# Reshaping a nanobody against a Bradyrhizobium DUF6894 protein

The target is a DUF6894 family protein from Bradyrhizobium sp. CCGB12, and the binder is a 115-residue nanobody. Nothing here is measured: every structure is a prediction, and every change in binding is a computed judgment of that predicted interface.

Target sequence: MARHERIRVPLDSREMAMPEPPAPLPVFPGMTFFHFDLYDGNEDHTDEDGNDLPDVPAARRLAIEALGQMIIDAGVKDQHGLKAVTVRDARGEVLRVSANIIVSTP

Starting nanobody: EVQLVESGGGLVQAGESLRLSCAASGSIYIIREMGWYRQPPGKQREGVAAIYSDGGTDYAESVKGRFAISKANAKNTVYLQMNSLRPEDTAVYYCKVKDLVRPYWGQGTQVTVSS

Residues are numbered sequentially along each chain, without an antibody numbering scheme. The starting design leans on two loops. In CDR1, Y29 rests against target L38, Q69 and M70, I30 meets L62, E65 and A66 on a target helix, and R32 hydrogen-bonds to target N51. In CDR3, L100 covers target F36, V101 lies against target L38, H45 and D47, and K98 touches target D49. Framework Y37 adds a contact with target I7.

Each mutant is built on the best design so far, the incumbent, and compared with it.

## 1. L100D

Computed binding drops steeply with L100D. The leucine sits on target F36 while its backbone hydrogen-bonds to target N51, and with aspartate there is no reliable pose. Burying a charge against an aromatic ring is probably too costly.

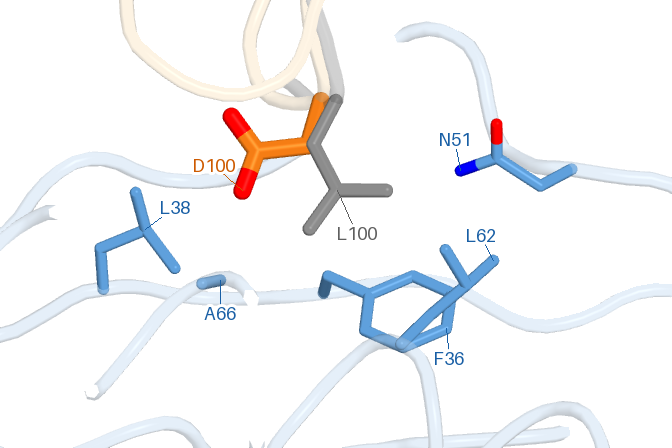
L100D laid onto the earlier pose near target F36, N51 and L62, with the old side chain gray, the new one orange and target residues blue. Dashes in these pictures mark polar contacts in a single prediction; only those that persist from model to model count as bonds in the text.

## 2. D58Y, K98V and R102V

Together, D58Y, K98V and R102V score far below the incumbent. Beforehand, D58 in CDR2 has no steady partner, K98 touches target D49, and R102 grazes target H45, T46 and D49. The mutant cannot be placed with confidence. Removing two positive charges beside an acidic target loop may hurt, but no swap can be singled out.

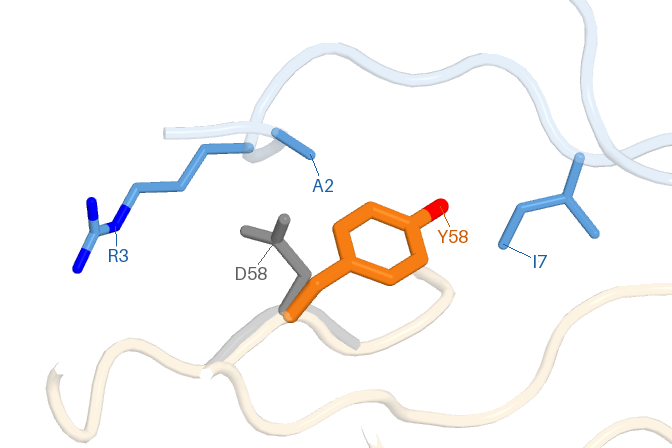
D58Y overlaid on the earlier pose, with target A2, R3 and I7.

## 3. I30V

With I30V, computed binding goes up. Valine, one carbon smaller, keeps the contacts with target E65 and A66 and the backbone hydrogen bond to target Q69, but no longer reaches target L62. The binder's R32 and K98 also lose their partners, so the contacts do not explain the gain. This mutant becomes the incumbent.

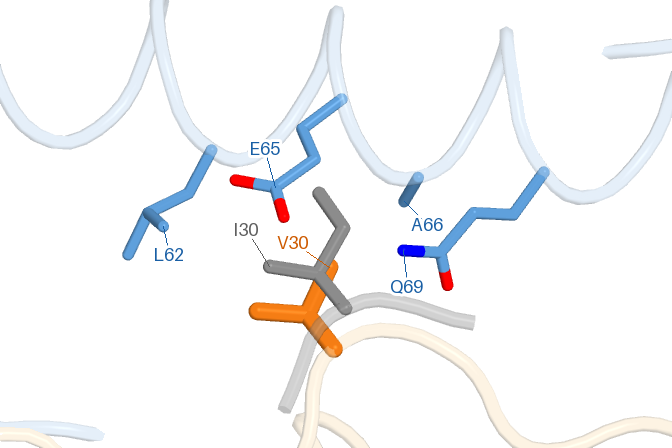
I30V beside target L62, E65, A66 and Q69.

## 4. I28G, Y29F and V101I

Combining I28G, Y29F and V101I sends computed binding sharply down. In the incumbent, I28 only brushes target Q69, Y29 adds a hydrogen bond to target D73 to its packing, and V101 fits against target L38, H45 and D47. No dependable pose remains. A looser CDR1, the missing hydroxyl or extra bulk at 101 could each contribute.

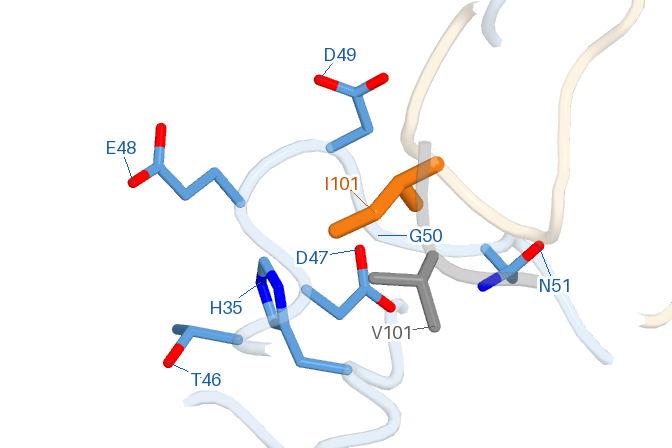
V101I placed on the earlier pose, with target H35 and T46 through N51.

## 5. L100I

L100I scores above the incumbent. Leucine at this stage contacts target F36 and L62, with its backbone bonded to target N51. Isoleucine keeps all of that and adds target A66, suggesting that its branching fits this nonpolar patch better. Elsewhere, V30 reaches target L62 and framework R45 meets target V9, while Y29 loses its hydrogen bond to target D73. The swap is carried forward with I30V.

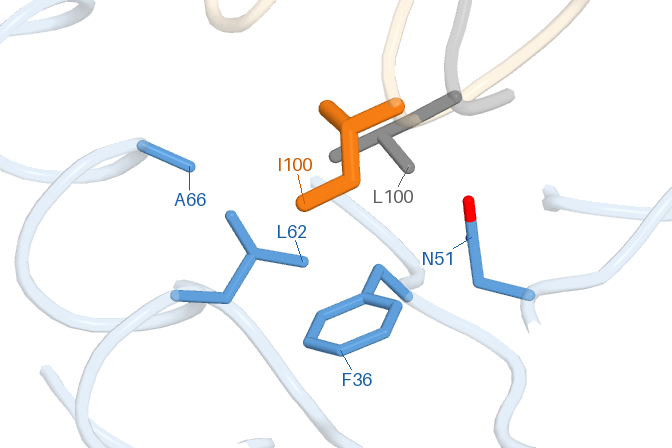
L100I among target F36, N51, L62 and A66.

## 6. Y29F

On its own, Y29F lowers computed binding. Tyrosine lies across target L38, Q69, M70 and D73, whereas phenylalanine, in a shifted pose, meets target Q69 and I72. The binder's S27 loses hydrogen bonds to target D73 and K77, and a new salt bridge from K96 to target D49 apparently fails to compensate. In this setting, the hydroxyl may help position CDR1.

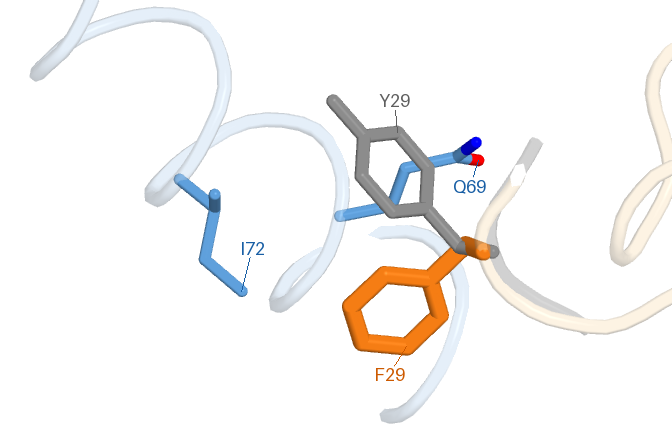
Y29F near target Q69 and I72, with the old binder laid onto the new pose.

## 7. R102G

The R102G mutant scores below the incumbent. Arginine only skims target H45 and T46, and glycine is similarly marginal beside target D47 and D49. The pose shifts, restoring Y29's hydrogen bond to target D73 but parting binder R45 from target V9. With so little direct contact involved, the cause may be indirect, perhaps a change in CDR3 flexibility.

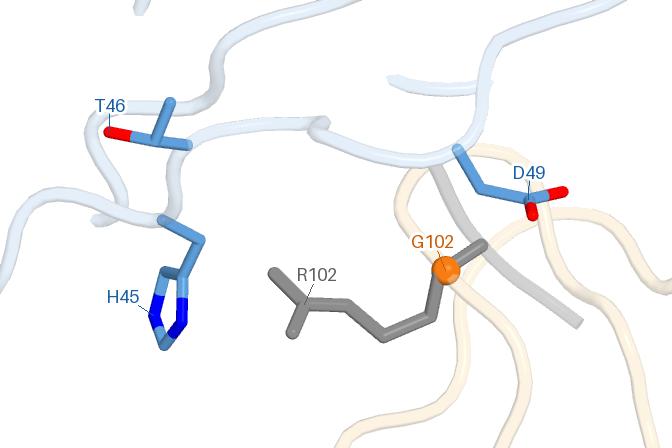
R102G with target H45, T46 and D49.

## 8. Y29S

Computed binding falls a long way with Y29S. The ring's broad contact with target L38, Q69, M70 and D73 gives way to a hydrogen bond to Q69. As with phenylalanine, the binder shifts and S27 loses its bonds to target D73 and K77. The larger penalty suggests that the ring matters in addition to the hydroxyl.

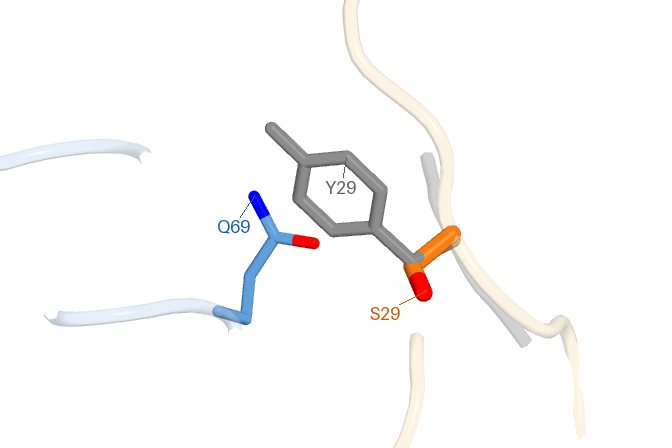
Y29S and target Q69, with the old binder superimposed on the new pose.

## 9. Y29F, S53D and R102G

Made together, Y29F, S53D and R102G raise computed binding. The pose shifts, and F29 keeps target L38 and M70 while trading Q69 and D73 for H45. In CDR2, where serine had no steady partner, D53 forms a salt bridge with target R6. Position 102 stays peripheral. The binder's E33 also pairs with target R14, and R32 gains a backbone hydrogen bond to target R6, although this brings two positive charges close.

Y29F and R102G each lost when made alone, so the new aspartate plausibly tips the balance by engaging the target's arginine-rich N-terminal stretch. S53D is not tested alone, however, so the credit belongs to the combination. All three swaps enter the incumbent.

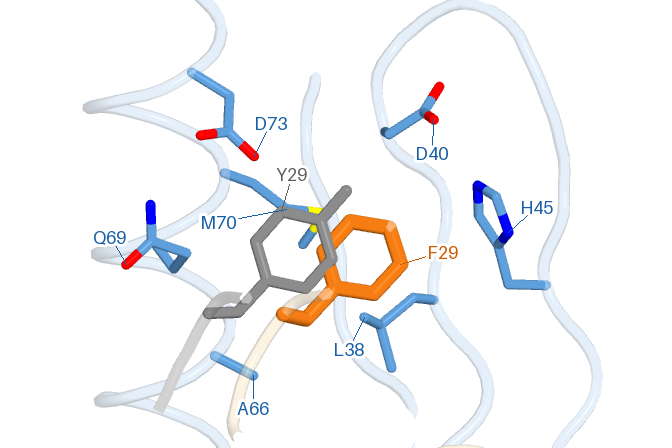
Y29F surrounded by target L38, H45, Q69, M70 and D73.

## 10. P103S

P103S takes computed binding down. Proline rests against target D49, and serine replaces that packing with hydrogen bonds to the same residue. Meanwhile, Y37 loses its bond to target R14 and D58 leaves target L11. Extra hydrogen bonds need not pay when water can supply them too, and proline's rigidity may help hold CDR3 in shape.

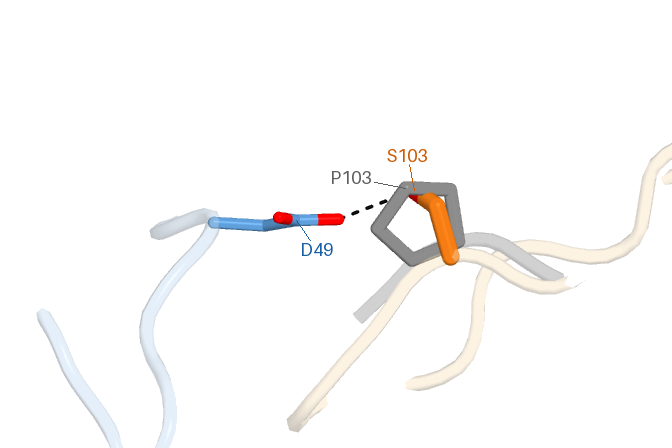
P103S next to target D49.

## 11. I28S, A50H and V101K

The mutant carrying I28S, A50H and V101K lands far below the incumbent. It adopts a different pose, in which position 28 remains marginal and H50 lacks alanine's contact with target L11. Where valine met target L38 and D47, K101 meets L38 and H45, with a backbone bond to the latter. The larger side chains may not fit the earlier arrangement, though their effects cannot be separated.

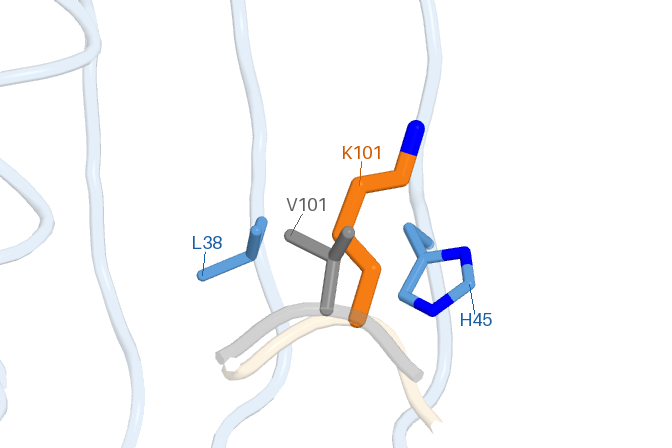
V101K by target L38 and H45, with the old binder laid onto the new pose.

## 12. V101S

Computed binding goes down with V101S. Valine touches target L38 and D47, while serine keeps only L38. As the binder shifts, F29 moves from target H45 toward Q69 and D73, and both E33 and Y37 let go of target R14. The cost may lie partly in these distant losses.

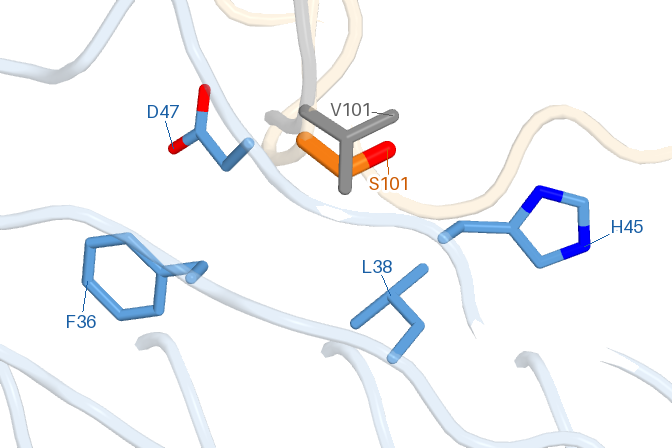
V101S with target F36, L38, H45 and D47.

## 13. G56S

G56S scores about level with the incumbent. Glycine hardly reaches target R8, and serine makes a hydrogen bond to it, but Y37's bond to target R14 disappears. The two changes may simply cancel, and the swap is not kept.

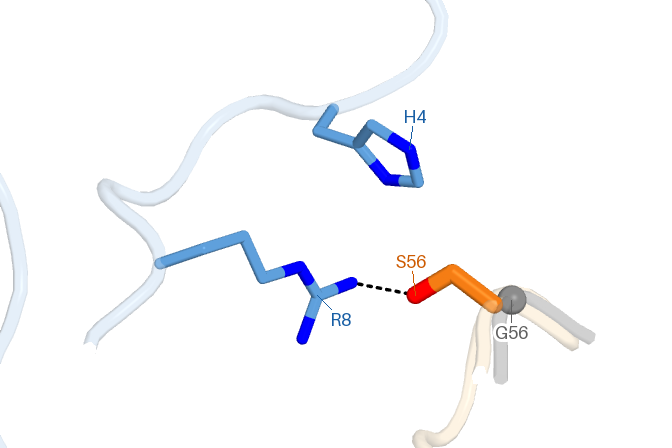
G56S near target H4 and R8.

## 14. T57I

Swapping in T57I leaves computed binding essentially unchanged. Threonine and isoleucine both make only glancing contact with target R8, so the added nonpolar surface probably has little to bury itself against. Y37 again loses its bond to target R14, which hints that this bond is dispensable. The incumbent stays.

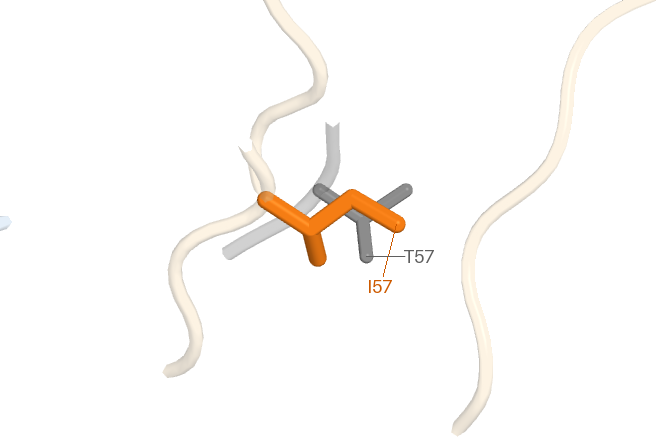
T57I, with no target residue close enough to draw.

## 15. S27H, V30R and I100N

With S27H, V30R and I100N, computed binding plunges. S27 only brushes target H45, but V30 sits on target L62, E65 and A66, and I100 covers target F36 and L62. The mutant has no trustworthy pose. A long charged side chain and a polar amide likely suit this mostly greasy surface poorly, though neither is tested separately.

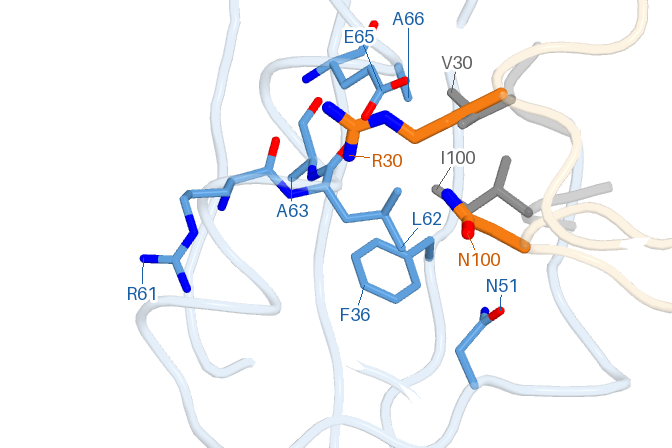
I100N and V30R set on the earlier pose, with target F36, N51, L62, E65 and A66.

## 16. I28K, F29L and D53Y

The trio of I28K, F29L and D53Y scores far below the incumbent. I28 was at the fringe, whereas F29 lay on target L38, H45 and M70 and D53 paired with target R6. No convincing placement emerges, possibly because the mutant gives up an aromatic anchor and a charge pair at once.

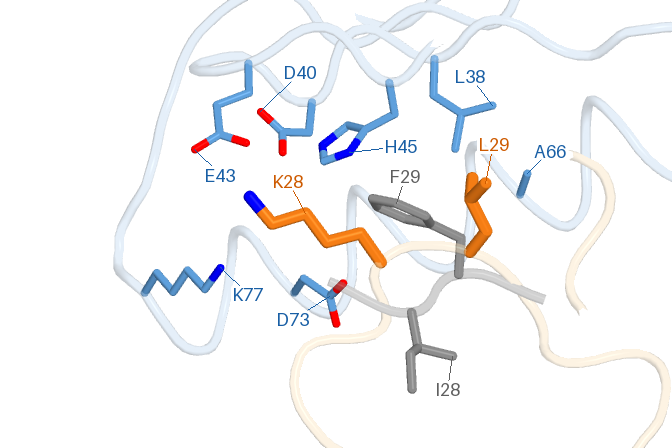
F29L and I28K overlaid on the earlier pose, near target L38, H45, D73 and K77.

## 17. Y52H, D53T and D58K

Y52H, D53T and D58K together cut computed binding heavily. In the incumbent, Y52 lies against target R6 and R8 and hydrogen-bonds to R14, D53 pairs with target R6, and D58 touches target L11. The mutant docks differently: H52 and K58 move to a patch around target F28 and D52, and T53 has no steady partner. A less acidic CDR2 is probably a poorer match for the target's arginines.

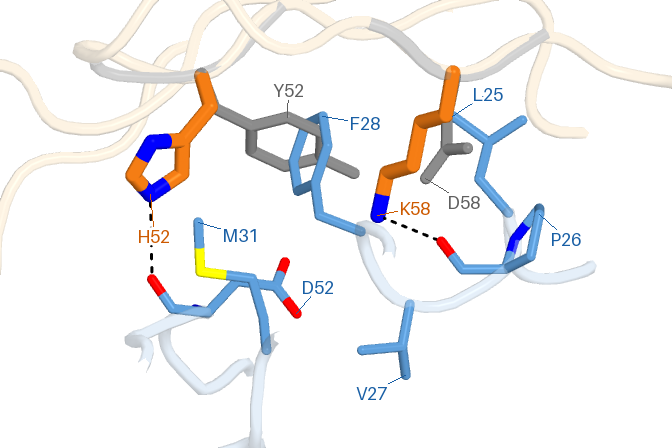
D58K and Y52H near target L25, P26, F28 and D52, with the old binder laid onto the new pose.

## 18. V101G

Computed binding holds roughly steady with V101G. Valine's packing against target L38 and D47 is replaced by a backbone hydrogen bond to target H45. In the shifted pose, S27 regains its bonds to target D73 and K77, while V30 leaves target L62. Glycine may allow a compensating backbone arrangement that serine does not. The incumbent keeps its valine.

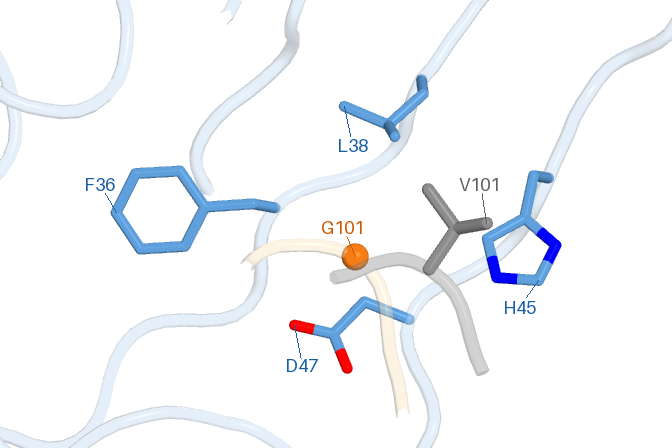
V101G beside target F36, L38, H45 and D47.

## 19. R32T, I100D and V101H

The combination of R32T, I100D and V101H scores far below the incumbent. R32 had engaged target R6, N51 and L62, I100 target F36, N51 and L62, and V101 target L38 and D47. The mutant yields no reliable pose. Any of the swaps may contribute, but the result echoes the first mutant, where aspartate at 100 was enough alone.

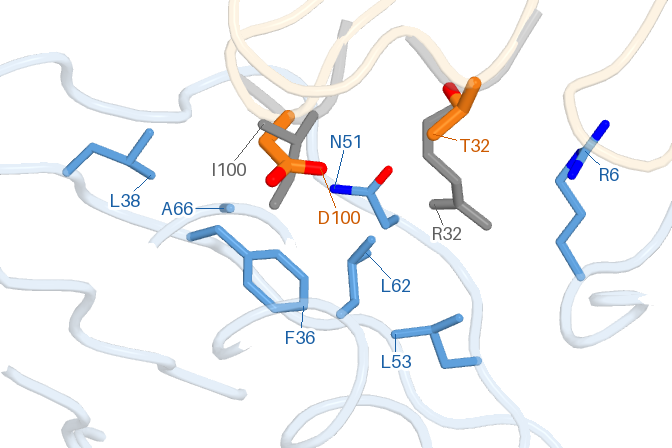
R32T and I100D placed on the earlier pose, with target R6, F36, N51 and L62.

## The final design

The best design is mutant 9, which carries Y29F, I30V, S53D, L100I and R102G. It scores far above the start, and its interface is predicted with confidence.

Final nanobody: EVQLVESGGGLVQAGESLRLSCAASGSIFVIREMGWYRQPPGKQREGVAAIYDDGGTDYAESVKGRFAISKANAKNTVYLQMNSLRPEDTAVYYCKVKDIVGPYWGQGTQVTVSS

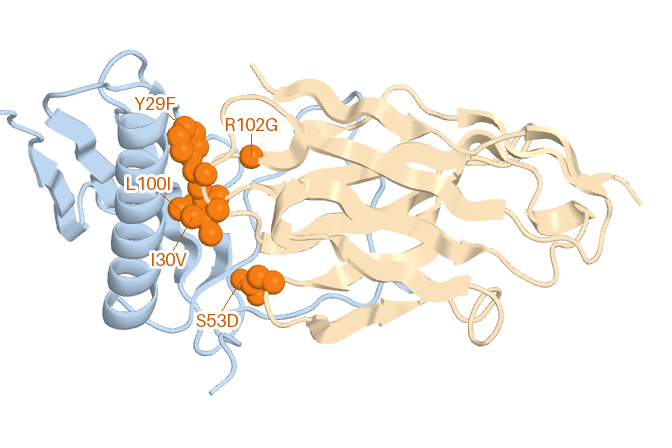
The whole final complex, with the target pale blue, the binder pale orange and side chains that differ from the start as orange spheres.

## What this target wants

The predictions favor a nonpolar core over target F36, L38, L62, A66 and M70. Compact, branched side chains do best at binder positions 30 and 100, where valine and isoleucine respectively each raise computed binding. Position 29 favors an aromatic ring, with phenylalanine coming out ahead only alongside S53D and R102G. Valine at 101 extends the packing, although glycine does about as well, and proline is preferred to serine at 103.

Around that core, the favored design matches charges. Binder E33, D53 and D54 pair with target R14, R6 and R8 respectively, Y52 lies among those arginines, and K98 pairs with target D49. Positions 56 and 57 tolerate the swaps tried without benefiting.

The clearest things to avoid are aspartate at 100 and serine at 29, followed by serine at 101. The combined mutants also argue, less directly, against putting charged or polar groups into the core and against stripping acidic residues from CDR2. Because a small swap can move the whole binder, the predictions favor judging each one in the company of the others.